# Tuning a minibinder against a Lactobacillus HicB-like antitoxin

The target, a HicB-like antitoxin domain-containing protein from Lactobacillus: MVFVVYPAILDDSENEKEYYTVTFPDVTGAITDGNGEGEAMARGSEILGAFLYDLPKDQLPVPTDIEVVRRNNPDKLVVPIFADLEKARRETKPATVKKIRRYLVIWLIKLKKLELIFLKL

The starting design, a 70-residue minibinder: PLTEREMRKRFRALLKEDPDRAIEFMRELMVEYGFSPEVIEDTMEEARENRGDPRALKDLFLQVLQVINN

Modelled complex:
């Protein structure tokens, strides 16, 4: 078994109460939502595994200390979320689809940076 | 222009009706917010591959919103 743990931010500020958007400070692009903590954490675990299962061990992001994340997000629910990377490897769609999602996220982040530079001109 | 709350609400409503309408709404937002044609086409290709998976479509939409709002 290969378990990883990352702090997750559960934020319902742009949704109905207790309908959480789930993000991971250490895993850019891993985002999902869920109605209630249980669904949010379950879906968070799935997306976390899908983003990480095919990374070499030495390329896994280092988890930020959860107390740092809590201090930086005082009005949000911050919880540790676990993923079983062996399970994720068995259950995640083909690597081609996952590669496209990662490329798209990286590309969208670059586009946003270029837009900010352009707006300053 | 729609607020983030309105975008989320509209996408969820469209997804319940017809995933193709939800995907088209996502395309329209990406055009409005200045995504390049290449990025838009890559996103639409992934969305169409996941037409039968409402949870995957919601996750993709959240990624687009993350770029729009950051």
């Amino acid at each position: 078994m290969v378990f990883v743990v990352y702090p997750a931010i559960l934020d319902d500020s742009e949704n109905e109460k207790e309908y959480y958007t789930v993000t991971f400070p250490d895993v850019t692009g891993a985002i999902t939502d869920g109605n209630g903590e249980g669904e949010a954490m379950a879906r968070g675990s799935e997306i976390l595994g899908a983003f990480l299962y095919d990374l070499p061990k030495d390329q896994l992001p280092v988890p930020t200390d959860i107390e740092v994340v809590r201090r930086n997000n005082p009005d949000k629910l911050v919880v540790p979320i676990f993923a079983d990377l062996e399970k994720a490897r068995r259950e995640t769609k083909p690597a081609t689809v996952k590669k496209i999602r990662r490329y798209l996220v990286i590309w969208l982040i670059k586009l946003k940076k270029l837009e900010l530079i352009f707006l300053k001109l | 222009p729609l607020t983030e709350r309105e975008m989320r609400k509209r996408f969820r409503a469209l997804l319940k009706e017809d995933p193709d309408r939800a995907i088209e709404f996502m395309r329209e937002l990406m055009v409005e917010y200045g995504f390049s044609p290449e990025v838009i086409e890559d996103t639409m290709e992934e969305a169409r591959e996941n037409r039968g998976d409402p949870r995957a479509l919601k996750d993709l939409f959240l990624q687009v919103l993350q770029v729009i709002n950051n």

The binder's first helix lay against a polar target loop, S13 to E16, and the strand residues Y19 and T21. Its fourth helix crossed target I31, T32 and D33 and reached R43, while its third helix met target R101, L104 and W107.

All structures and changes in binding described here were computed, not measured. Each trial added mutations to the parent, meaning the best design up to that point.

## Trial 1: R5K and R8L

Binder R5 hydrogen-bonded to the backbone of target S13, R8 bonded to target N15 and T21, and both leaned on target E14. The predicted verdict on R5K with R8L was strongly unfavorable. The variant could not be placed reliably on the target. Leucine has no side-chain donors and lysine has fewer than arginine, so the first helix may have lost its hold on the polar loop.

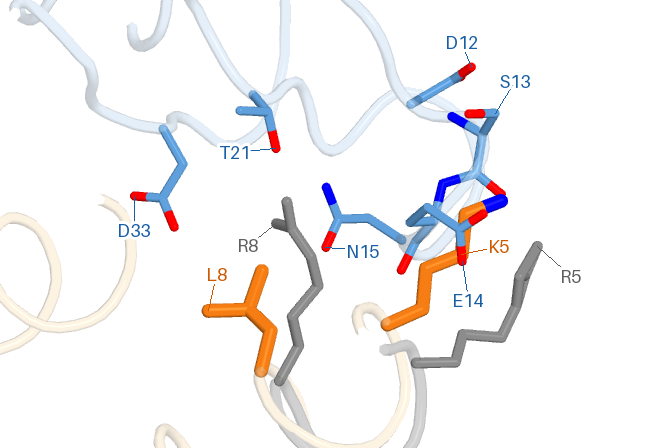
R5K and R8L, laid onto the parent's pose near target S13, E14, N15 and T21, with old side chains gray, new ones orange and target residues blue. Dashes in these pictures mark polar contacts in a single prediction; some don't hold up in repeat predictions, and the text doesn't count them.

## Trial 2: N50E and D59Q

Binder N50 hydrogen-bonded to target K93, while D59 bonded to target T32 and formed a salt bridge with target R43. When N50E and D59Q were applied, binding was expected to weaken. The binder shifted, leaving E50 grazing target K99 and Q59 against target I47. Both longer side chains had left their original partners, which probably explained the cost.

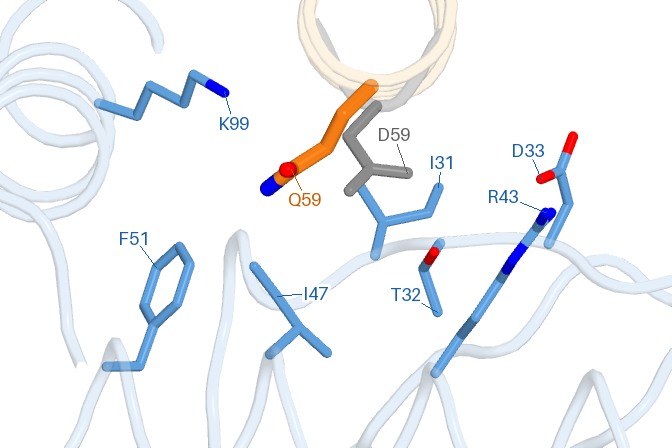
D59Q among target T32, R43 and I47.

## Trial 3: F35Y and D59N

Binder F35, in a loop, rested on target L108, and D59 linked target T32 and R43. F35Y with D59N was predicted to leave binding about unchanged. Y35 found no lasting partner. N59 kept the bond to T32, giving up both the salt bridge and the repulsion from target D33. Shape and hydrogen bonding may therefore have mattered more than charge here. The parent was retained.

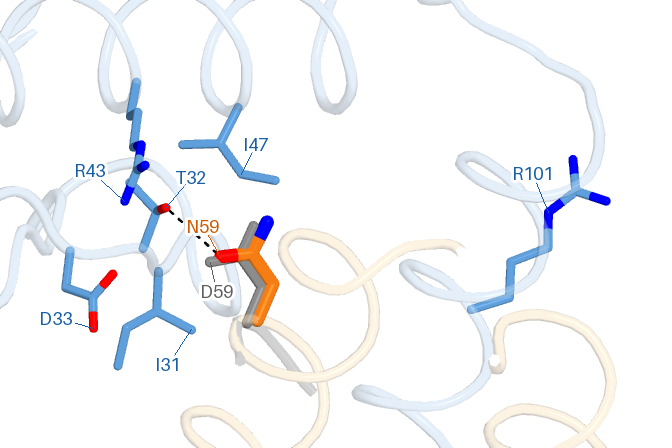
D59N beside target T32, D33 and R43.

## Trial 4: R5K and L62A

Binder R5 engaged target S13 and E14, and L62 sat across target I31, T32 and D33. The R5K, L62A variant was predicted to be a much weaker binder than the parent. No trustworthy complex emerged. Alanine probably left a gap over the target strand, although R5K, shared with trial 1, could also have been responsible.

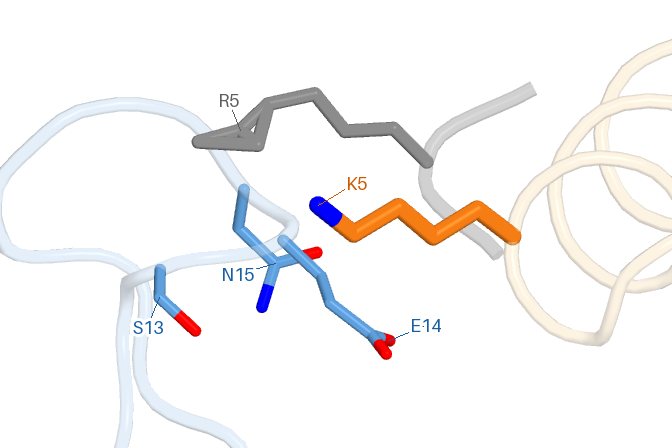
R5K near target S13, E14 and N15.

## Trial 5: V39W and D59Y

Binder V39 touched target W107, and D59 lay between target T32 and R43. With V39W and D59Y, the modelled association was heavily disfavored relative to the parent. W39 still met W107, while Y59 reached target I31, I47 and F51 and bonded to the G29 backbone. However, the T32 bond disappeared, as did the one from binder R8 to target N15. New hydrophobic contact apparently could not replace these polar links.

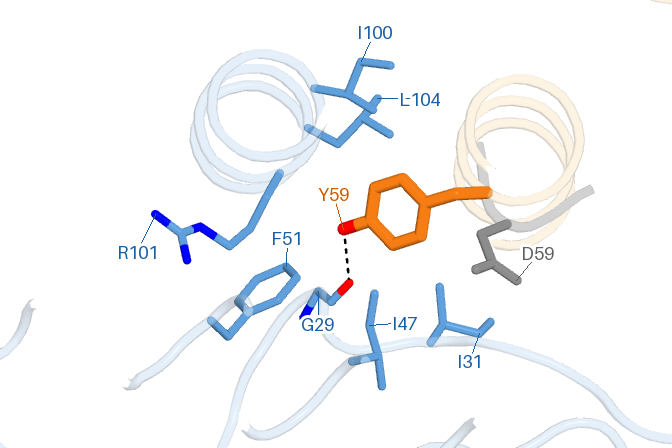
D59Y among target G29, I31, I47 and F51.

## Trial 6: E4L and L60I

Binder E4 lay against target E14 despite their matching charges, and L60 just brushed target L104. The E4L, L60I mutant looked like a step backward in predicted binding. L4 hardly reached E14, and I60 had no consistent partner. Removing a repulsion did not pay, perhaps because packing went with it.

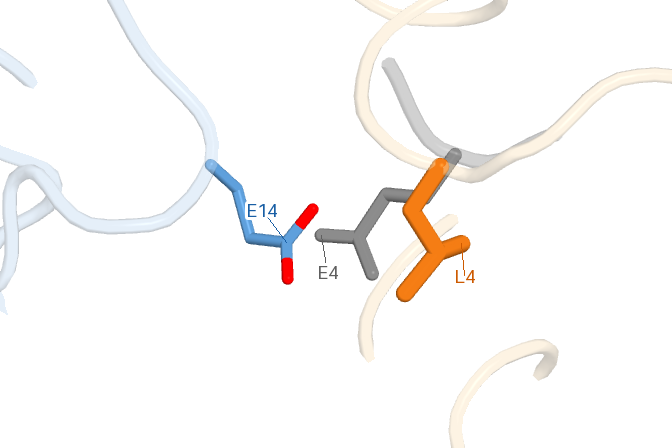
E4L beside target E14.

## Trial 7: Y33F and K58R

Binder Y33 had no regular target contact. K58 hydrogen-bonded to target Y19 and paired with target D33, close to the like-charged R43. For Y33F with K58R, the computed verdict was favorable, and this variant became the parent.

R58 kept the Y19 bond, lay against D33 and formed salt bridges with both D33 and target E39. The binder moved, F33 skimmed target K113, and binder Q63 lost its bond to the target G29 backbone. Arginine's broad guanidinium group can span neighboring carboxylates, a plausible source of the gain, though Y33F may have contributed.

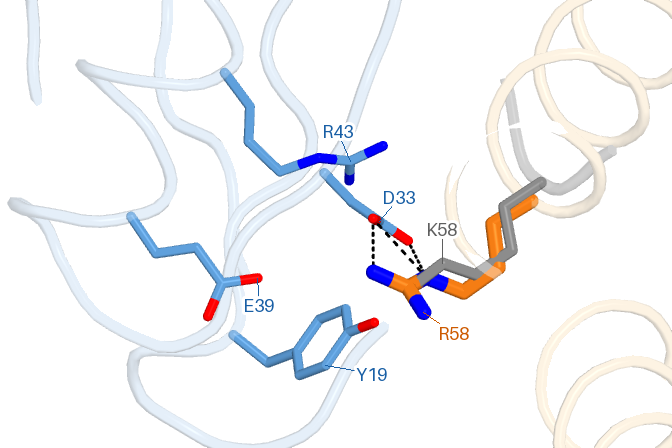
K58R with target Y19, D33, E39 and R43.

## Trial 8: R8T and L62A

Binder R8 bonded to target N15 and T21, and L62 covered target I31 to D33. With R8T and L62A applied, binding was expected to weaken sharply. The binder's position became uncertain. Shortening both side chains probably loosened the first and fourth helices at once.

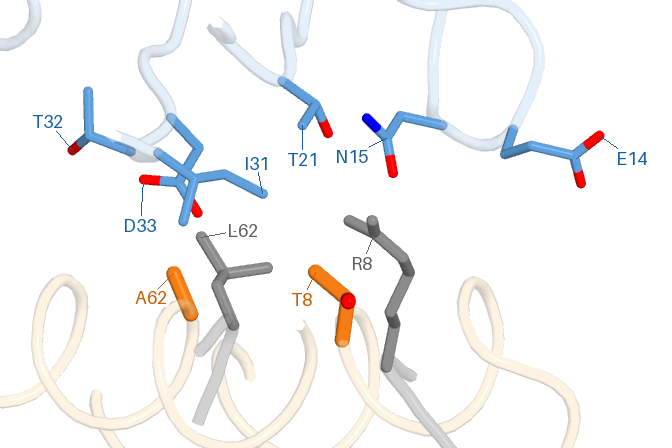
L62A and R8T with target N15, T21, I31, T32 and D33.

## Trial 9: D42Y and L62F

Binder D42 only grazed target R102, whereas L62 fitted against target I31 to D33. D42Y with L62F was predicted to weaken binding greatly. There was no dependable pose to inspect. Phenylalanine preserved hydrophobicity, but its flat ring may have matched the strand less well than leucine did.

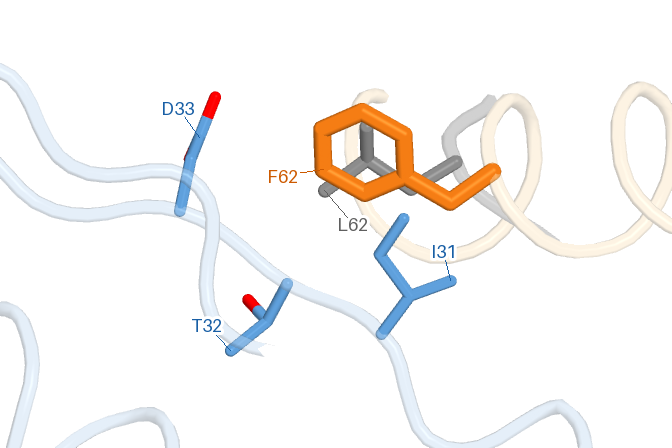
L62F over target I31, T32 and D33.

## Trial 10: T43N and D59W

In this parent, binder T43 lightly touched target R102 and I106, and D59 bonded to target T32 and paired with target R43 and K99. The T43N, D59W variant was modelled as a far weaker binder. N43 and binder D42 both engaged R102, while W59 kept a T32 bond and reached target T96 and I100. These additions did not explain the result, though the lost salt bridges and tryptophan's bulk may have counted against it.

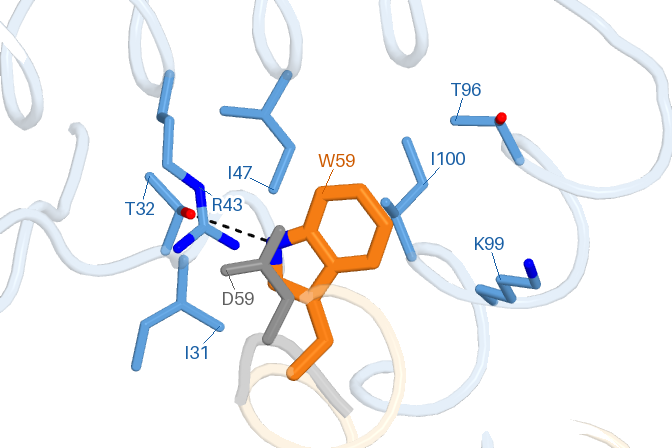
D59W among target T32, R43, T96 and I100.

## Trial 11: R58K and D59R

Binder R58 held target Y19, D33 and E39, and its neighbor D59 paired with target R43 and K99. For the binder carrying R58K and D59R, association was predicted to be much less favorable. In a shifted pose, K58 bonded to target N15 instead, and R59 paired with D33 but sat near the positive R43. The first helix rearranged too, with binder R5 releasing target S13. Reversing the charge beside R43 may have helped displace the binder.

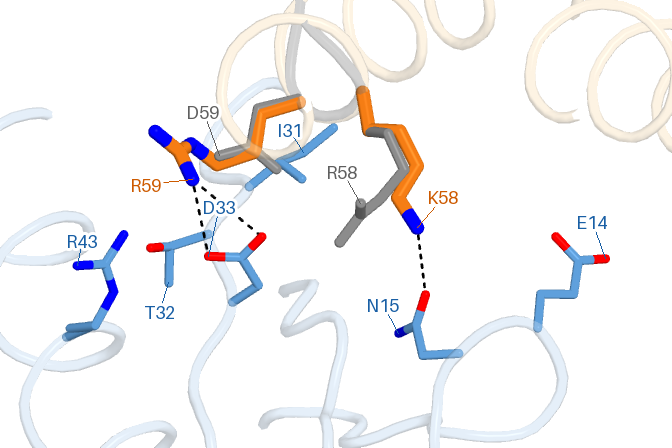
D59R and R58K near target N15, T32, D33 and R43, with the old binder laid onto the new pose.

## Trial 12: R12I and E46D

Binder R12 bonded to target N15, paired with E16 and rested on Y19, while binder E46 leaned on target K99. The R12I, E46D mutant looked like a large predicted setback. The binder slid, D46 met target V97, and I12 no longer engaged the target. Isoleucine lacks arginine's reach, charge and donors, making it the likelier cause.

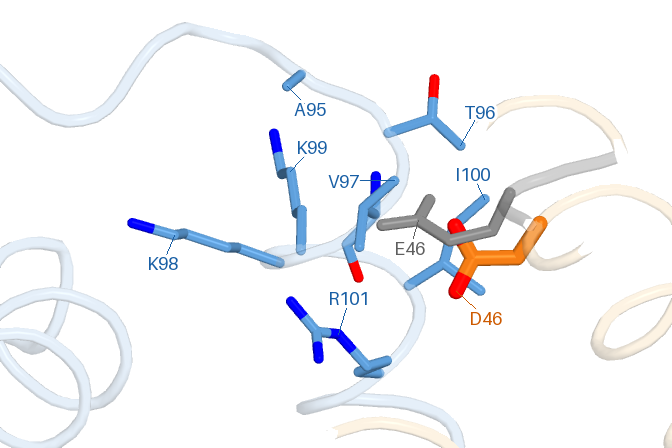
E46D near target V97, K99 and R101.

## Trial 13: R58Q and L62I

Binder R58 bridged target D33 and E39 and bonded to Y19, and L62 lay along target I31 to D33. The computed verdict on R58Q with L62I was very unfavorable. I62 touched the same residues as leucine, but Q58 retained only D33. Losing the positive charge beside these acids seemed the better explanation, although isoleucine's different branching could also have mattered.

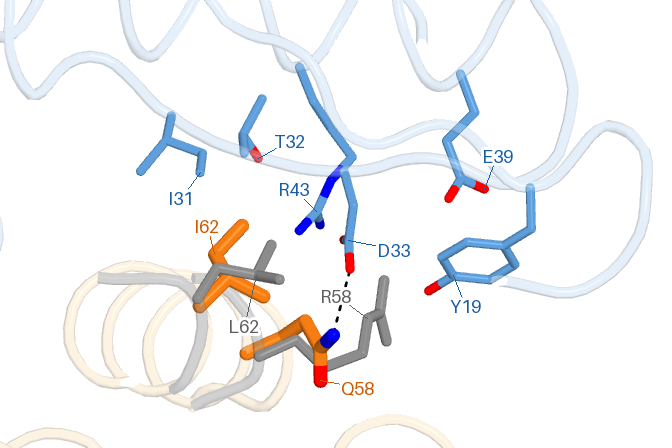
R58Q and L62I with target Y19, I31, D33 and E39.

## Trial 14: E46R and L62F

Binder E46 contacted target K99, and L62 contacted target I31 to D33. When E46R and L62F were applied, a steep drop in binding was expected. As in trial 9, which shared L62F, no convincing arrangement was found. That repetition cast suspicion on phenylalanine, though an arginine facing a basic part of the target was also a possible liability.

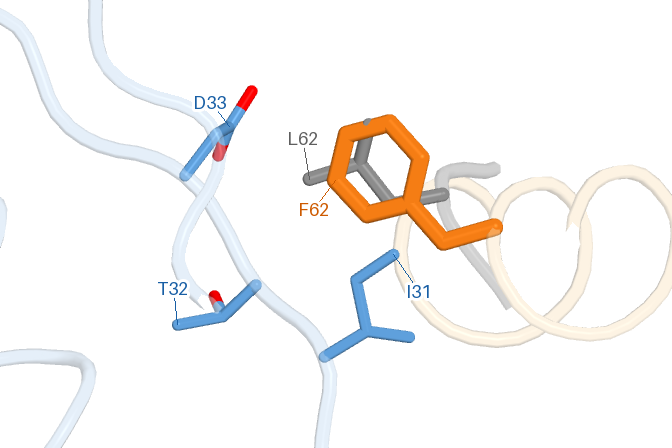
L62F beside target I31, T32 and D33.

## Trial 15: E45Y and L62Y

Binder E45 formed a salt bridge with target K98, and L62 rested on target I31 to D33. E45Y with L62Y was predicted to weaken binding. Y45 lost touch with the target, while Y62 kept leucine's partners and added a hydrogen bond to D33. That bond might explain why the loss was milder than with phenylalanine. Even so, the binder shifted and R58 let go of target Y19 and E39.

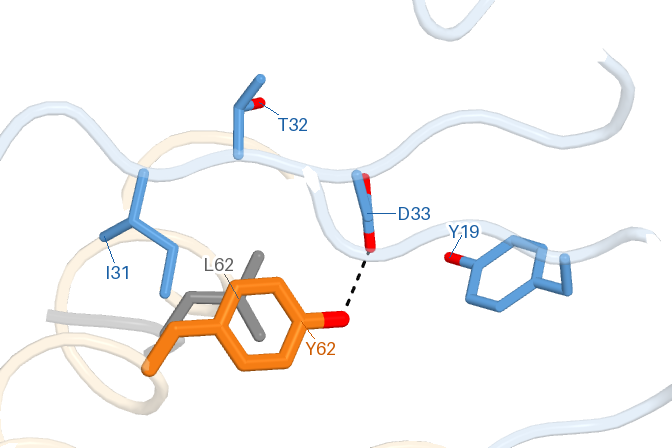
L62Y with target Y19, I31, T32 and D33.

## Trial 16: E49A and R58K

Binder E49 paired with target K98, and R58 with target D33 and E39. The E49A, R58K variant was a weaker binder than the parent in the prediction. The pose moved, A49 lost K98, and K58 held target Y19 and D33 but missed E39. This supported the reading of trial 7 without proving it, because E49A also removed a salt bridge.

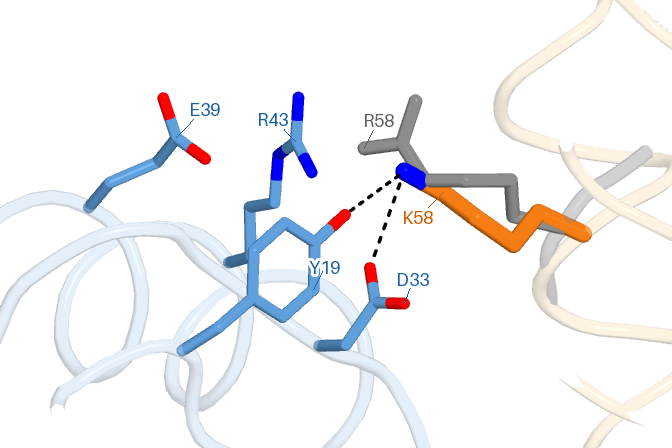
R58K with target Y19, D33, E39 and R43.

## Trial 17: R55S and L60V

Binder R55 hydrogen-bonded to target R43 through its backbone, while its side chain pressed against that same positive residue. L60 had no stable target contact. With R55S and L60V, the modelled association was favored over the parent, and both mutations were carried forward.

S55 preserved the backbone bond while removing the arginine-to-arginine repulsion, which was the likely benefit. V60 stayed clear of the target, though an indirect effect could not be excluded.

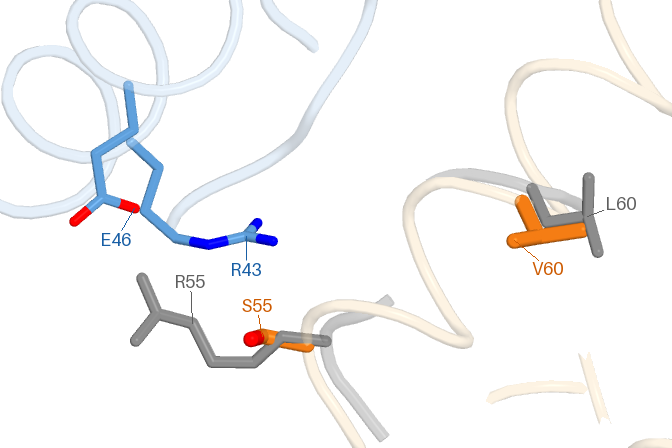
R55S and L60V, with target R43 and E46.

## Trial 18: F35D and E46G

In the new parent, binder F35 rested on target W107, and binder E46 lay against target V97 and I100 and paired with R101. The F35D, E46G mutant looked like a step down in computed binding. The binder shifted, D35 made no lasting contact, and G46 only skimmed target K99. Lost packing and a lost salt bridge probably contributed, and glycine can also destabilize a helix.

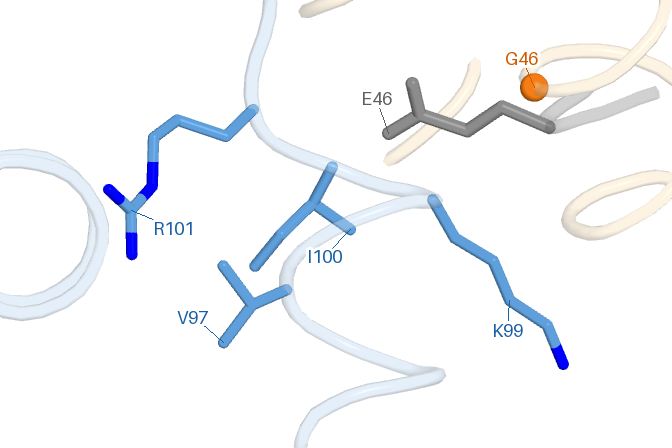
E46G near target V97, K99, I100 and R101.

## Trial 19: D59S and Q63V

Binder D59 engaged target T32 and R43, while Q63 bonded to the target G29 backbone and touched I31 and R101. The predicted verdict on D59S with Q63V was decidedly unfavorable. S59 bonded to the I31 backbone instead, V63 met target V105, and binder R58 lost target Y19 as the pose changed. The shorter side chains may have been unable to keep the fourth helix aligned.

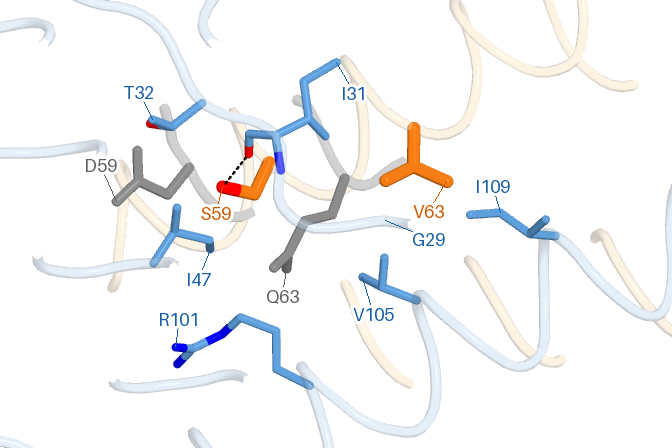
D59S and Q63V among target G29, I31, T32 and V105.

## The final design

The best design came from trial 17. It carried Y33F, R55S, K58R and L60V, had a confidently modelled interface, and was predicted to bind far better than the start.

Its sequence: PLTEREMRKRFRALLKEDPDRAIEFMRELMVEFGFSPEVIEDTMEEARENRGDPSALRDVFLQVLQVINN

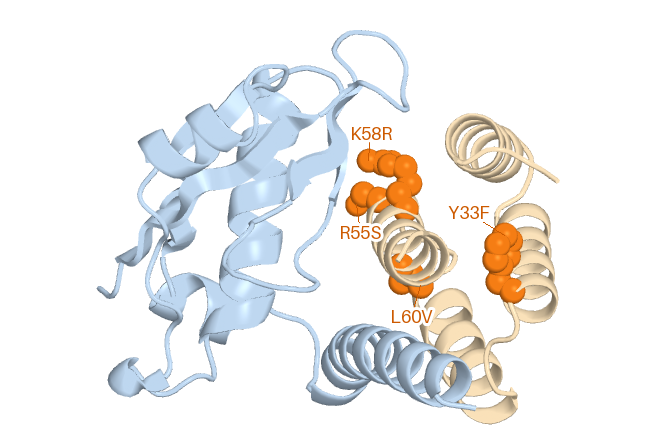
The final complex, with the target pale blue, the binder pale orange and side chains that differ from the start as orange spheres.

## What this target wants from a binder

Because mutations came in pairs, these preferences were inferred from recurring patterns. On the fourth helix, the predictions favored arginine at 58 to span target D33 and E39, and a small, uncharged residue at 55 beside target R43. Position 59 suited a compact hydrogen-bonding partner for target T32, either aspartate or asparagine. Leucine remained the preferred fit at 62, with Q63 bonding to the target backbone nearby.

On the first helix, the predictions favored keeping R5, R8 and R12, whose long donor side chains reached the target's polar loop. Binder F35, V39 and V67 supplied hydrophobic contact around target W107, and binder E46 complemented target R101.

The predictions disfavored designs that shortened those arginines, put bulk or positive charge at 59, reshaped L62, or traded established polar bonds for extra hydrophobic contact.